How does a small protein grip a surface that mixes oil and charge? The site on this conjugal transfer protein from Streptococcus sets leucine, isoleucine and phenylalanine among glutamates, histidines and polar loops. Burying nonpolar groups generally pays, but any polar group stripped of water along the way needs a new partner.

The target sequence is: MKLIDDTETESEEKEDLDSFLNLFFTNYTTNQENLDLLAKDISALENTTYKSLDYSYYKSDGKKVMAFAQVTFEIAGNTHSENFTLSLQPKDESYFVQSLKHTIPKNYTKTNTTKGDTK

The starting design, a minibinder of 92 residues, is: SFKKLAKKAAFLIYRLFAILGLEPKNPNYDYEDEDNEDFKDNFRFSEENGKSYLILKGKKGEKKVSFEELEKYLGSKNIDILKEFFRIVRSQ

Structure prediction before any mutation:
């Protein structure tokens, strides 16, 4: 799979993907009915407020996109981070989440190629 | 089915590790594999004086969390998933 980087053309792809992830996580924490339009068989979180997409990178093979995301949530006034691996399928000029799973921090660093890049 | 319930429970338990800032004792994380016993290394259930607890097994020790406290993190729908999973595991 090919990394989607920060060049001006690929920056637009990353911006679109980041915009989609924000839409997804907003509905993941607020609206099951809307979430069902964005994702396959994913239950919305309870008692959780979505705060921000802190980090993302994407790999694509032309058919699907793998997304690696760190997000900040708030529960009962306290914030914490969660790391996810998402499989995205292009759909109707947007995306559809085929799968969502937690990435344990050690496993996340194995899959995070942008974090390992040097200037 | 029990497989679906177990996968949902595993997702919630790993979420709890993230919420509480804990590193699982065994990080081999594959709840898609039916024969994967490594997930079970990271938690147990207990019952003391009529109260139910989830014990999270981290690399630096255990954290015991009441189901009441878990409901604050996960919400009532998700805690029902954990309660049902515990009920089945205990009855076996």
């Amino acid at each position: 799979m090919k990394l989607i980087d920060d060049t001006e053309t690929e920056s637009e792809e990353k911006e679109d993907l980041d915009s989609f992830l924000n839409l997804f996580f907003t509905n993941y924490t607020t609206n099951q009915e809307n979430l069902d339009l964005l994702a396959k068989d994913i239950s919305a979180l309870e008692n959780t407020t979505y705060k921000s997409l802190d980090y993302s990178y994407y790999k694509s093979d032309g058919k699907k996109v793998m997304a690696f995301a760190q997000v900040t949530f708030e529960i009962a006034g306290n914030t914490h981070s969660e790391n996810f691996t998402l499989s995205l399928q292009p759909k109707d000029e947007s995306y559809f989440v085929q799968s969502l799973k937690h990435t344990i921090p050690k496993n996340y660093t194995k899959t995070n190629t942008t974090k390992g890049d040097t200037k | 089915s029990f497989k679906k319930l177990a996968k949902k429970a595993a997702f919630l338990i790993y979420r709890l590790f993230a919420i509480l800032g804990l590193e699982p004792k065994n990080p081999n994380y594959d709840y898609e594999d039916e024969d994967n016993e490594d997930f079970k290394d990271n938690f147990r259930f207990s019952e003391e004086n009529g109260k139910s607890y989830l014990i999270l097994k981290g690399k630096k020790g255990e954290k015991k969390v009441s189901f009441e406290e878990l409901e604050k993190y996960l919400g009532s729908k998700n805690i029902d998933i954990l309660k049902e999973f515990f009920r089945i595991v205990r009855s076996q």

All structures here are computed, and every verdict on binding comes from evaluating those predicted interfaces, with nothing measured. Each candidate puts one or more substitutions into the best design so far, called the template, and is compared with it.

Does R15L/E23R/P27A/L74V give better affinity than the starting template? Binder R15, on helix 1, lies against target L45, E82 and H102, hydrogen-bonding to T48 and forming a salt bridge with E82. Binder P27 and L74 graze target I104 and E46 respectively, while binder E23 has no steady partner. No, predicted affinity is far poorer, and no reliable complex emerges. Leucine cannot supply arginine's polar bonds, a plausible cause, though the other substitutions may contribute.

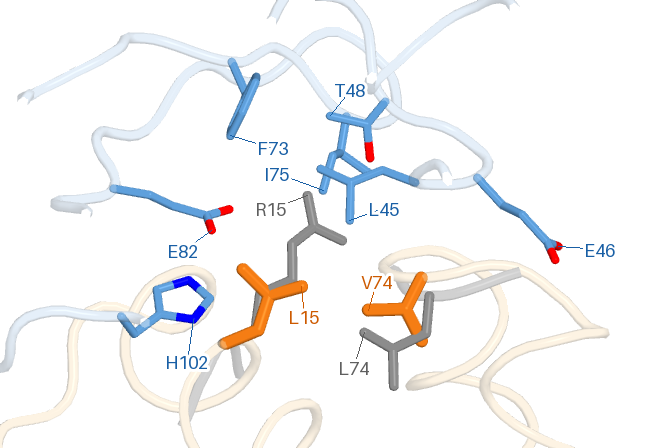
R15L and L74V overlaid on the template's pose, with old side chains gray, new ones orange and target residues, including E46, T48 and E82, blue. Each close-up shows one of several predicted models, with close polar atoms joined by dashes; the text counts only contacts that most of the models share.

Could R15A/G75V boost binding? It replaces the same arginine, plus a loop glycine that skims target E46 and N47. No, modelled binding falls sharply, and the binder's placement becomes uncertain. Alanine gives up the salt bridge, and valine may strain a turn suited to glycine's flexibility.

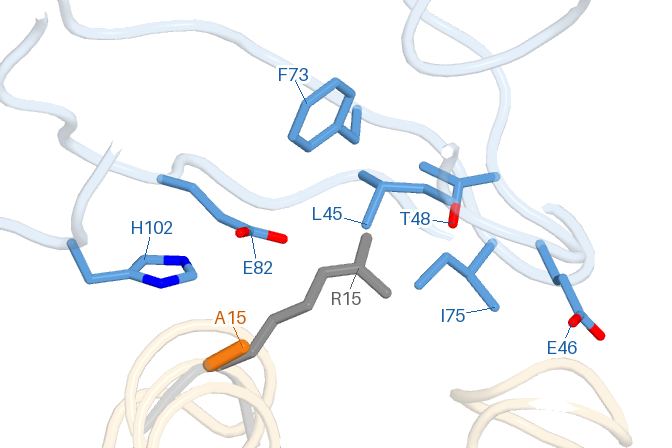
R15A laid onto the template's pose beside target L45, T48 and E82.

Which is predicted to bind more strongly, F11L/A18N/L74M/N78D or the template? Binder F11 rests on target H102, binder A18 brushes target H80, S81 and E82, and binder L74 and N78 just reach target E46. The template is predicted to be far stronger. The candidate has no convincing bound arrangement despite keeping R15. Losing the aromatic ring may matter, but its effect cannot be separated from the rest.

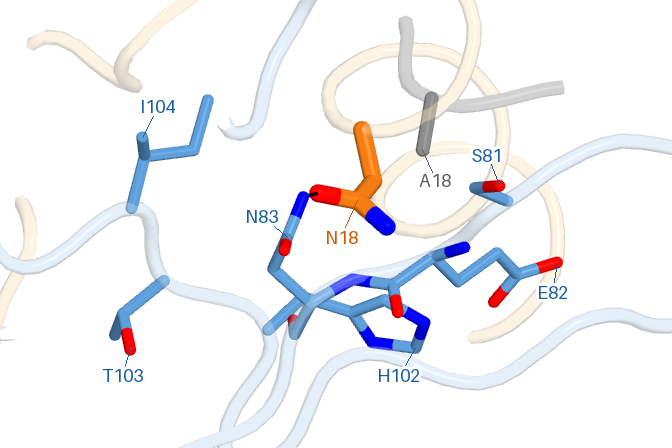
A18N near target S81, E82 and H102.

Does Y14A/R15M/I19F/Y31F improve affinity? Besides the arginine, it changes binder I19, which nestles against target I75 and H80, and two tyrosines, Y14 skimming target I104 and Y31 skimming target K101 and H102. No, computed affinity is much poorer, with no trustworthy contacts to inspect. Methionine has length but no charge, and phenylalanine may crowd the space that isoleucine fills.

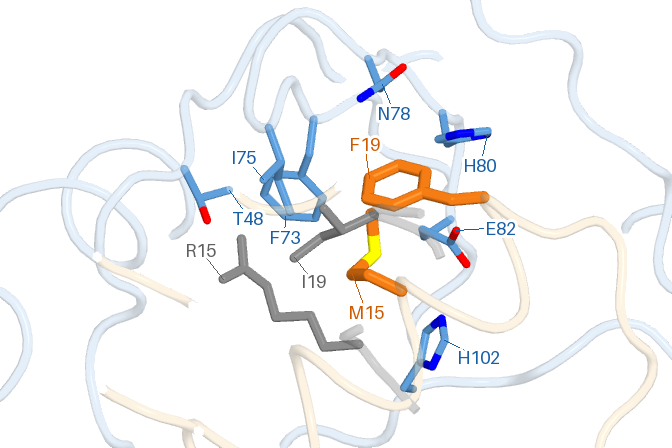
R15M and I19F with target I75, H80 and E82.

Could I19K alone strengthen binding? It exchanges the isoleucine lying on target I75 and H80 for a long, charged side chain. No, binding is expected to weaken greatly, and the binder finds no definite seat. This time one substitution is responsible. The likely reason is that lysine brings a water-loving charge to a patch better served by a hydrocarbon.

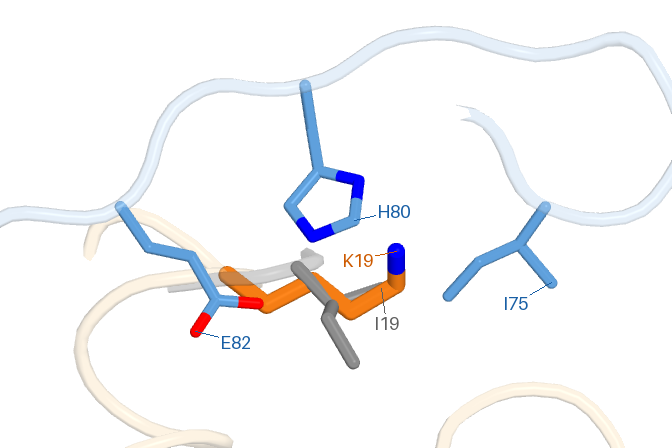
I19K facing target I75, H80 and E82.

How does R15T/E23R/Y31W/E71D rank against the template? Binder R15 pairs with target E82, binder Y31 lightly meets target K101 and H102, and the backbone of binder E71 hydrogen-bonds to target N47. Binder E23 makes no lasting contact. The template wins by a wide predicted margin, and the candidate cannot be placed reliably. Threonine is short and neutral, so the loss of arginine is again a suspect.

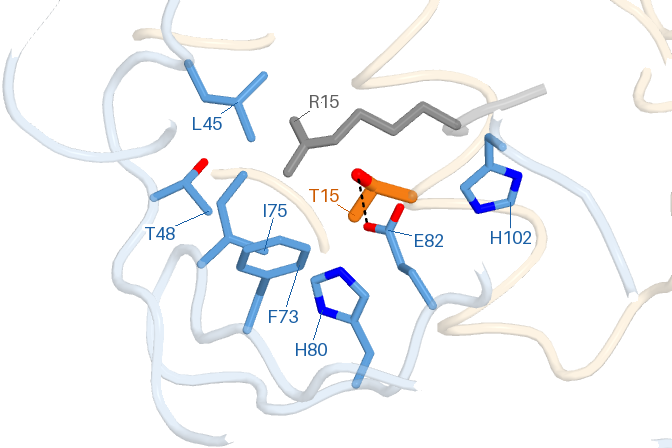
R15T among target L45, T48 and E82.

Does E71R/K77N offer better affinity? Binder E71 and K77 bond through their backbones to target N47 and E46 respectively, with the lysine also leaning on E46. Yes, predicted affinity is better, and this becomes the template. Binder R71 keeps the backbone bond, while N77 rests on target E46 and hydrogen-bonds to it through its side chain. That bond may help, as may removing a negative charge near this acidic target residue.

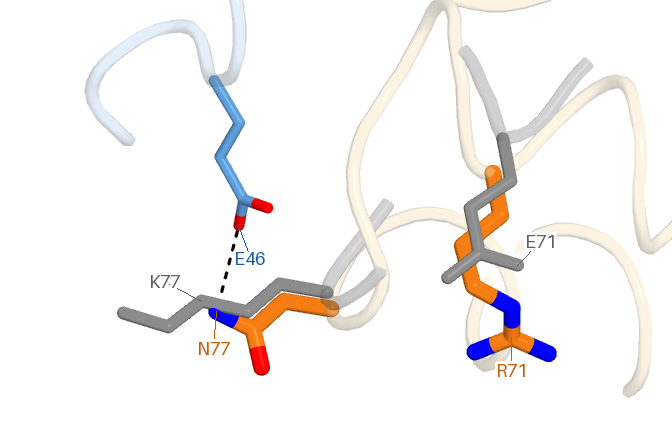
K77N and E71R shown with target E46.

Could F11Y/A18G tighten binding? In this template, binder F11 sits against target F84, L100 and H102, while binder A18 only grazes target H80, S81 and E82. No, modelled binding drops steeply, leaving no dependable complex. Tyrosine may push a hydroxyl into largely nonpolar surroundings, and glycine may loosen helix 1. Either could account for the loss.

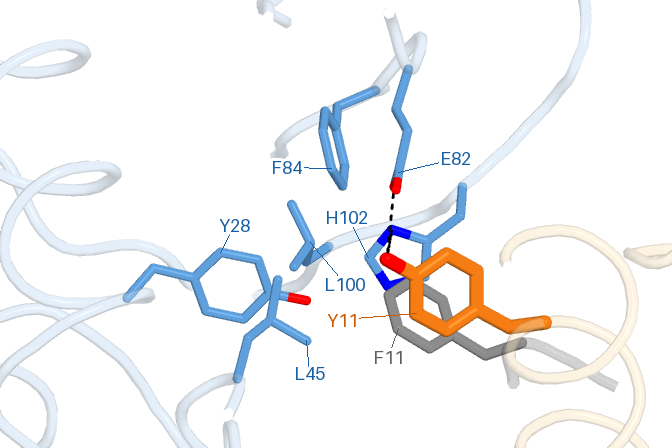
F11Y beside target F84, L100 and H102.

Which is expected to hold the target more strongly, Y14L/P27A/N28S/S76W or the template? Binder Y14 brushes target H102, binder P27 and N28 meet target K106 (the proline only faintly), and the backbone of binder S76 bonds to target E46. Neither, as the predictions look equivalent, so the template stays. Binder L14, A27 and Y31 now settle against target H102, K106 and K101 respectively, but binder S28 loses contact. Gains and losses may cancel. Binder W76 keeps the backbone bond, which needs no particular side chain.

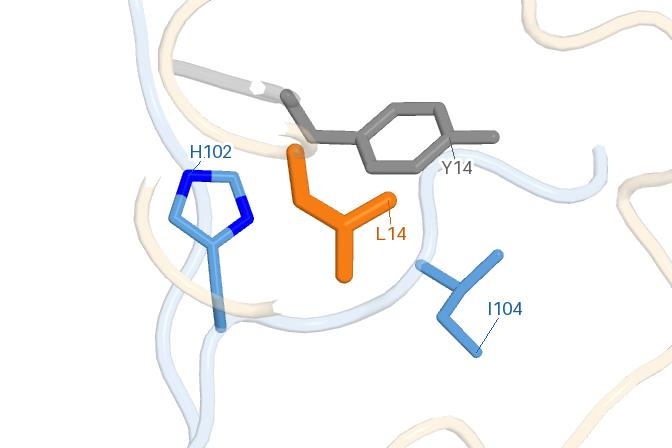
Y14L next to target H102 and I104.

Does A18L raise affinity? The binder's alanine makes only glancing contact with the target strand carrying H80, S81 and E82. Yes, computed affinity improves, and L18 joins the template. Leucine lies against target E82, suggesting that its longer reach fills a gap. Elsewhere, binder F11 trades target F84 for L45, binder P27 gains target Y108, and binder N28 leaves target K106, so the benefit may not be wholly local.

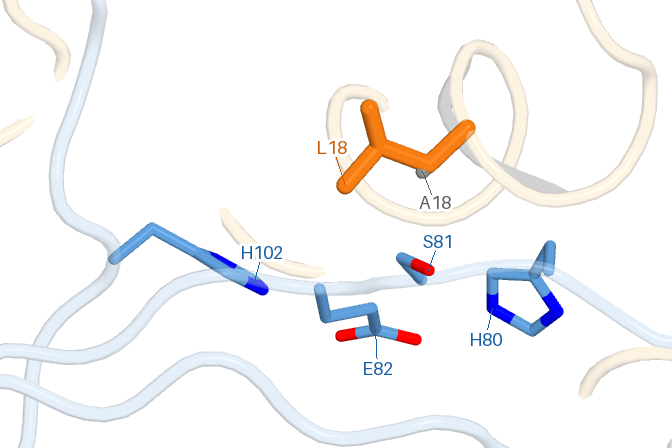
A18L alongside target H80, S81 and E82.

Could R15E/L18R enhance binding? Both original binder residues touch target E82, and the arginine also engages target L45 and T48. No, predicted binding is greatly reduced, with no clear docking position. Glutamate at position 15 probably repels target E82, and an arginine one helical turn away does not rescue this candidate.

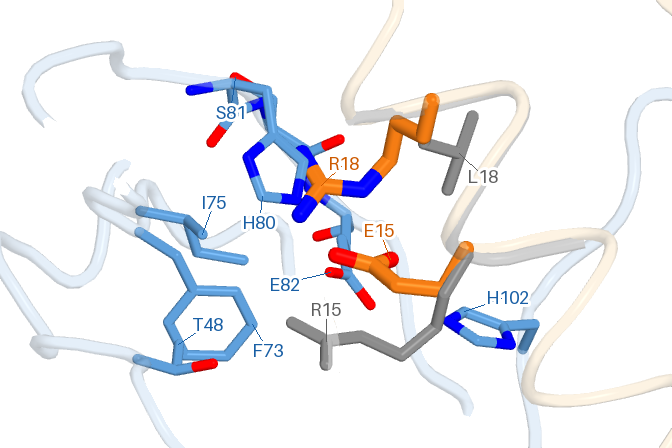
R15E and L18R superimposed on the template's pose near target T48, H80 and E82.

Where does P27E/E62D/R71K/N78S stand against the template? Binder P27 rests on target Y108, binder R71 makes a backbone bond to target N47, binder N78 skims target E46, and binder E62 has no regular partner. The candidate is predicted to be stronger, and all four substitutions carry forward. Binder S78 hydrogen-bonds to target E46 through both backbone and side chain, a plausible but unisolated source of the gain. Binder K71 keeps its bond, while E27 and D62 make no steady contact. Binder Y29 also gains target I104, as binder F11 leaves target L45.

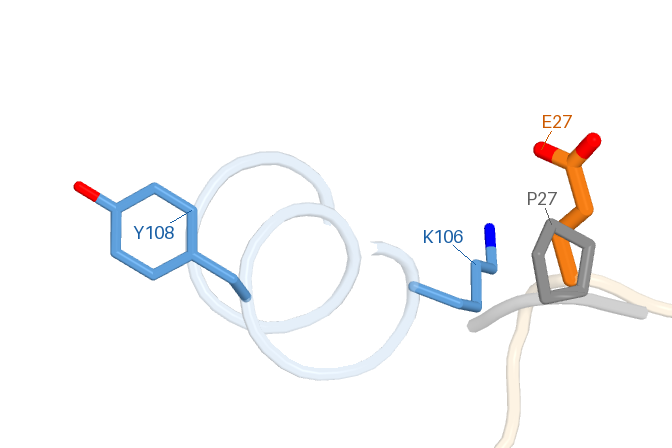
P27E with target K106 and Y108.

Does L18K/K72N/N77K/S78K bring better affinity? Binder L18 lies on target E82, binder K72 bonds to target N47 and touches A76, and binder N77 and S78 both hydrogen-bond to target E46. No, modelled affinity is about equal, and the template is kept. Binder K18 still lies on target E82. Binder K78 keeps a backbone bond to target E46, adds a salt bridge to it, and bonds to target S43 and the backbone of A44. These gains may be offset as binder N72 loses target A76 and binder K77 loses the side-chain bond to target E46.

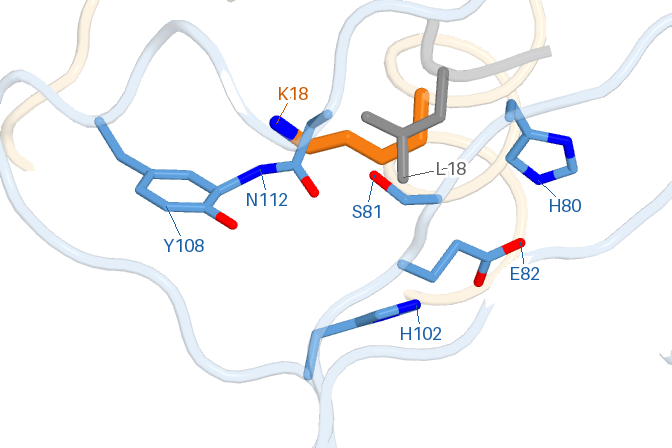
L18K near target H80, E82 and H102.

Could Y29E/G75T boost binding? Both are binder loop positions, with Y29 resting on target I104 and G75 grazing target E46 and N47. No, expected binding is far weaker, and the complex is left unresolved. Glutamate is probably a poor partner for isoleucine, and branched threonine may distort the glycine turn, as valine might.

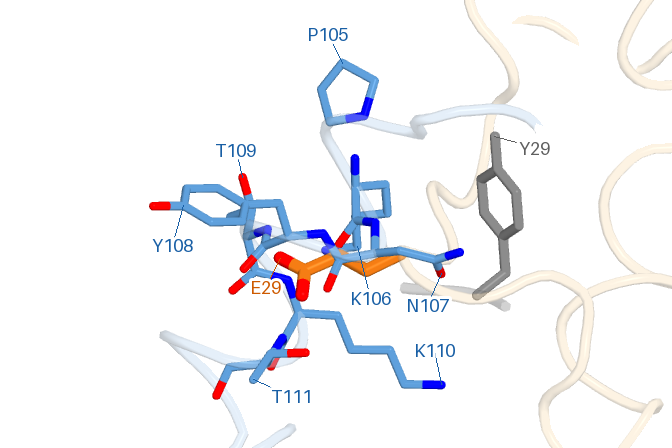
Y29E laid onto the template's pose by target P105, K106 and Y108.

Which is modelled as the stronger binder, F11I or the template? The binder's phenylalanine currently lies against target F84 and H102. The template is stronger in the prediction. Binder I11 scarcely reaches target H102, and binder L18 loses target E82, although binder R15 and Y73 gain target H102 and A76 respectively. Being nonpolar seems insufficient at position 11, where the ring's reach and flat shape probably matter.

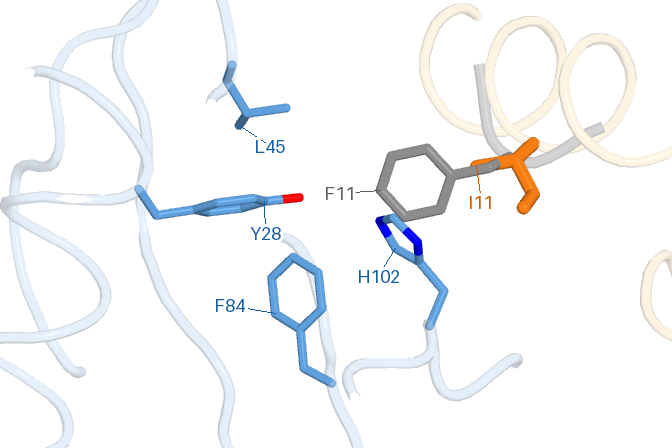
F11I among target L45, F84 and H102.

Does Y14K/R15E/N36Y/K72L improve on the template's affinity? Binder Y14 now covers target H102 and I104, binder R15 holds its salt bridge, binder K72 meets target N47 and A76, and binder N36 has no stable contact. No, predicted affinity is far poorer, without a credible bound structure. Charge reversal opposite target E82 is a likely cause, perhaps compounded by losing the tyrosine's ring.

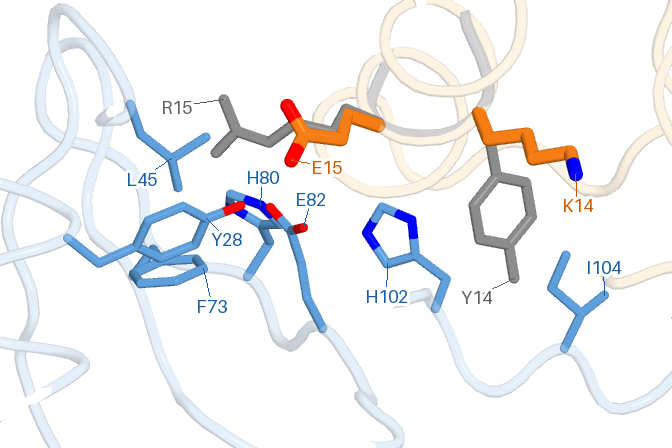
R15E and Y14K overlaid on the template's pose with target E82, H102 and I104.

Could R15K/Y31H/E32S/L74I strengthen binding? Binder R15 bonds to target T48 and E82, while binder Y31 hydrogen-bonds to the backbone and side chain of target H102 and lies against it and I104. Binder E32 touches target K101, and binder L74 skims target E46 and N47. No, computed binding falls a long way, and the placement is unreliable. Lysine keeps the charge but lacks arginine's flat, forked bonding group. That may matter, though disturbing the contacts of Y31 could matter as much.

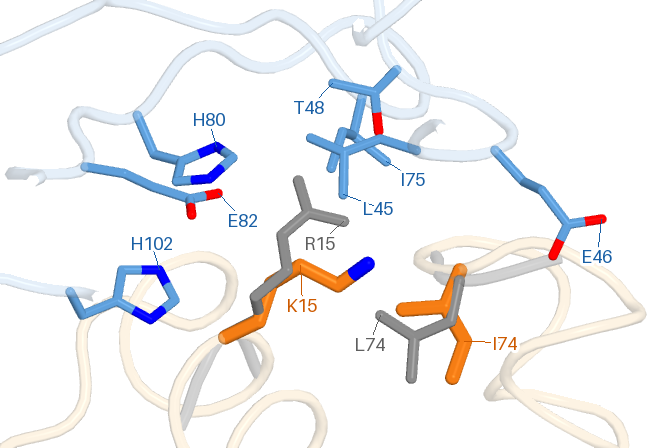
R15K and L74I placed on the template's pose near target E46, T48 and E82.

How does R15N/D30N/K72G/L74F compare with the template? Binder R15 spans target L45, T48 and E82, binder K72 meets target N47 and A76, and binder L74 brushes target E46 and N47. Binder D30 lacks a consistent partner. The template is predicted to bind much more strongly, and the candidate yields no well-defined complex. Asparagine cannot form the salt bridge, and glycine may weaken helix 3.

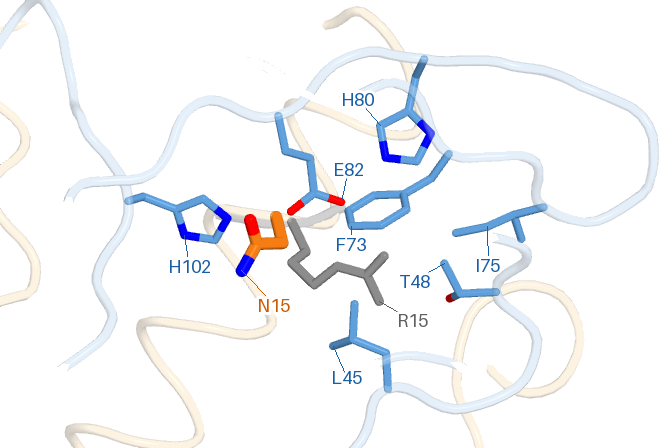
R15N superimposed on the template's pose beside target L45, T48 and E82.

The best design overall carries A18L/P27E/E62D/E71K/K77N/N78S relative to the start. Its interface is modelled with confidence, and it is predicted to bind far better than the starting design.

Its sequence is: SFKKLAKKAAFLIYRLFLILGLEPKNENYDYEDEDNEDFKDNFRFSEENGKSYLILKGKKGDKKVSFEELKKYLGSNSIDILKEFFRIVRSQ

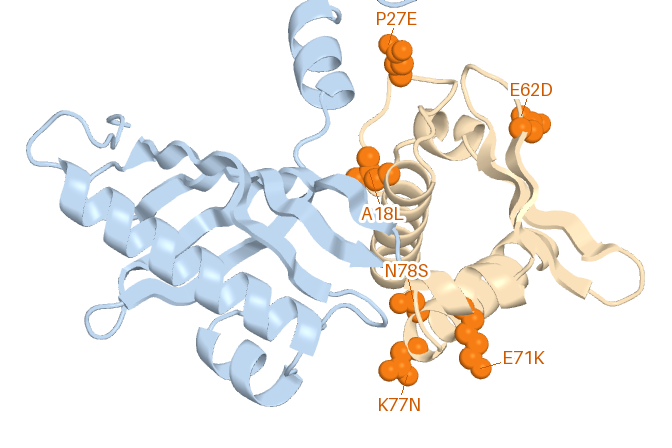
The whole final complex, with the target pale blue, the binder pale orange and side chains that differ from the start as orange spheres.

What, then, does this target want? The predictions favor a binder helix presenting phenylalanine at 11 to target F84 and H102, arginine at 15 to target L45, T48 and E82, and nonpolar isoleucine at 19 to target I75 and H80. Binder position 18 benefits from a side chain long enough to lie on target E82, such as leucine. Single substitutions support the lessons at 11, 18 and 19. Every candidate lacking R15 fares far worse, though each also carries other changes.

Around that helix, the favored design sets binder tyrosines 14, 29 and 31 on the patch formed by target H102 and I104. It holds target N47 through the backbone at binder positions 71 and 72, and target E46 with small polar side chains at 77 and 78, where lysines also appear tolerable in combination. The predictions argue against replacing binder R15, putting lysine at 19 or giving up phenylalanine at 11. More tentatively, since these changes never come alone, they discourage branched residues at binder G75 and substitutions at Y29, Y31 or L74.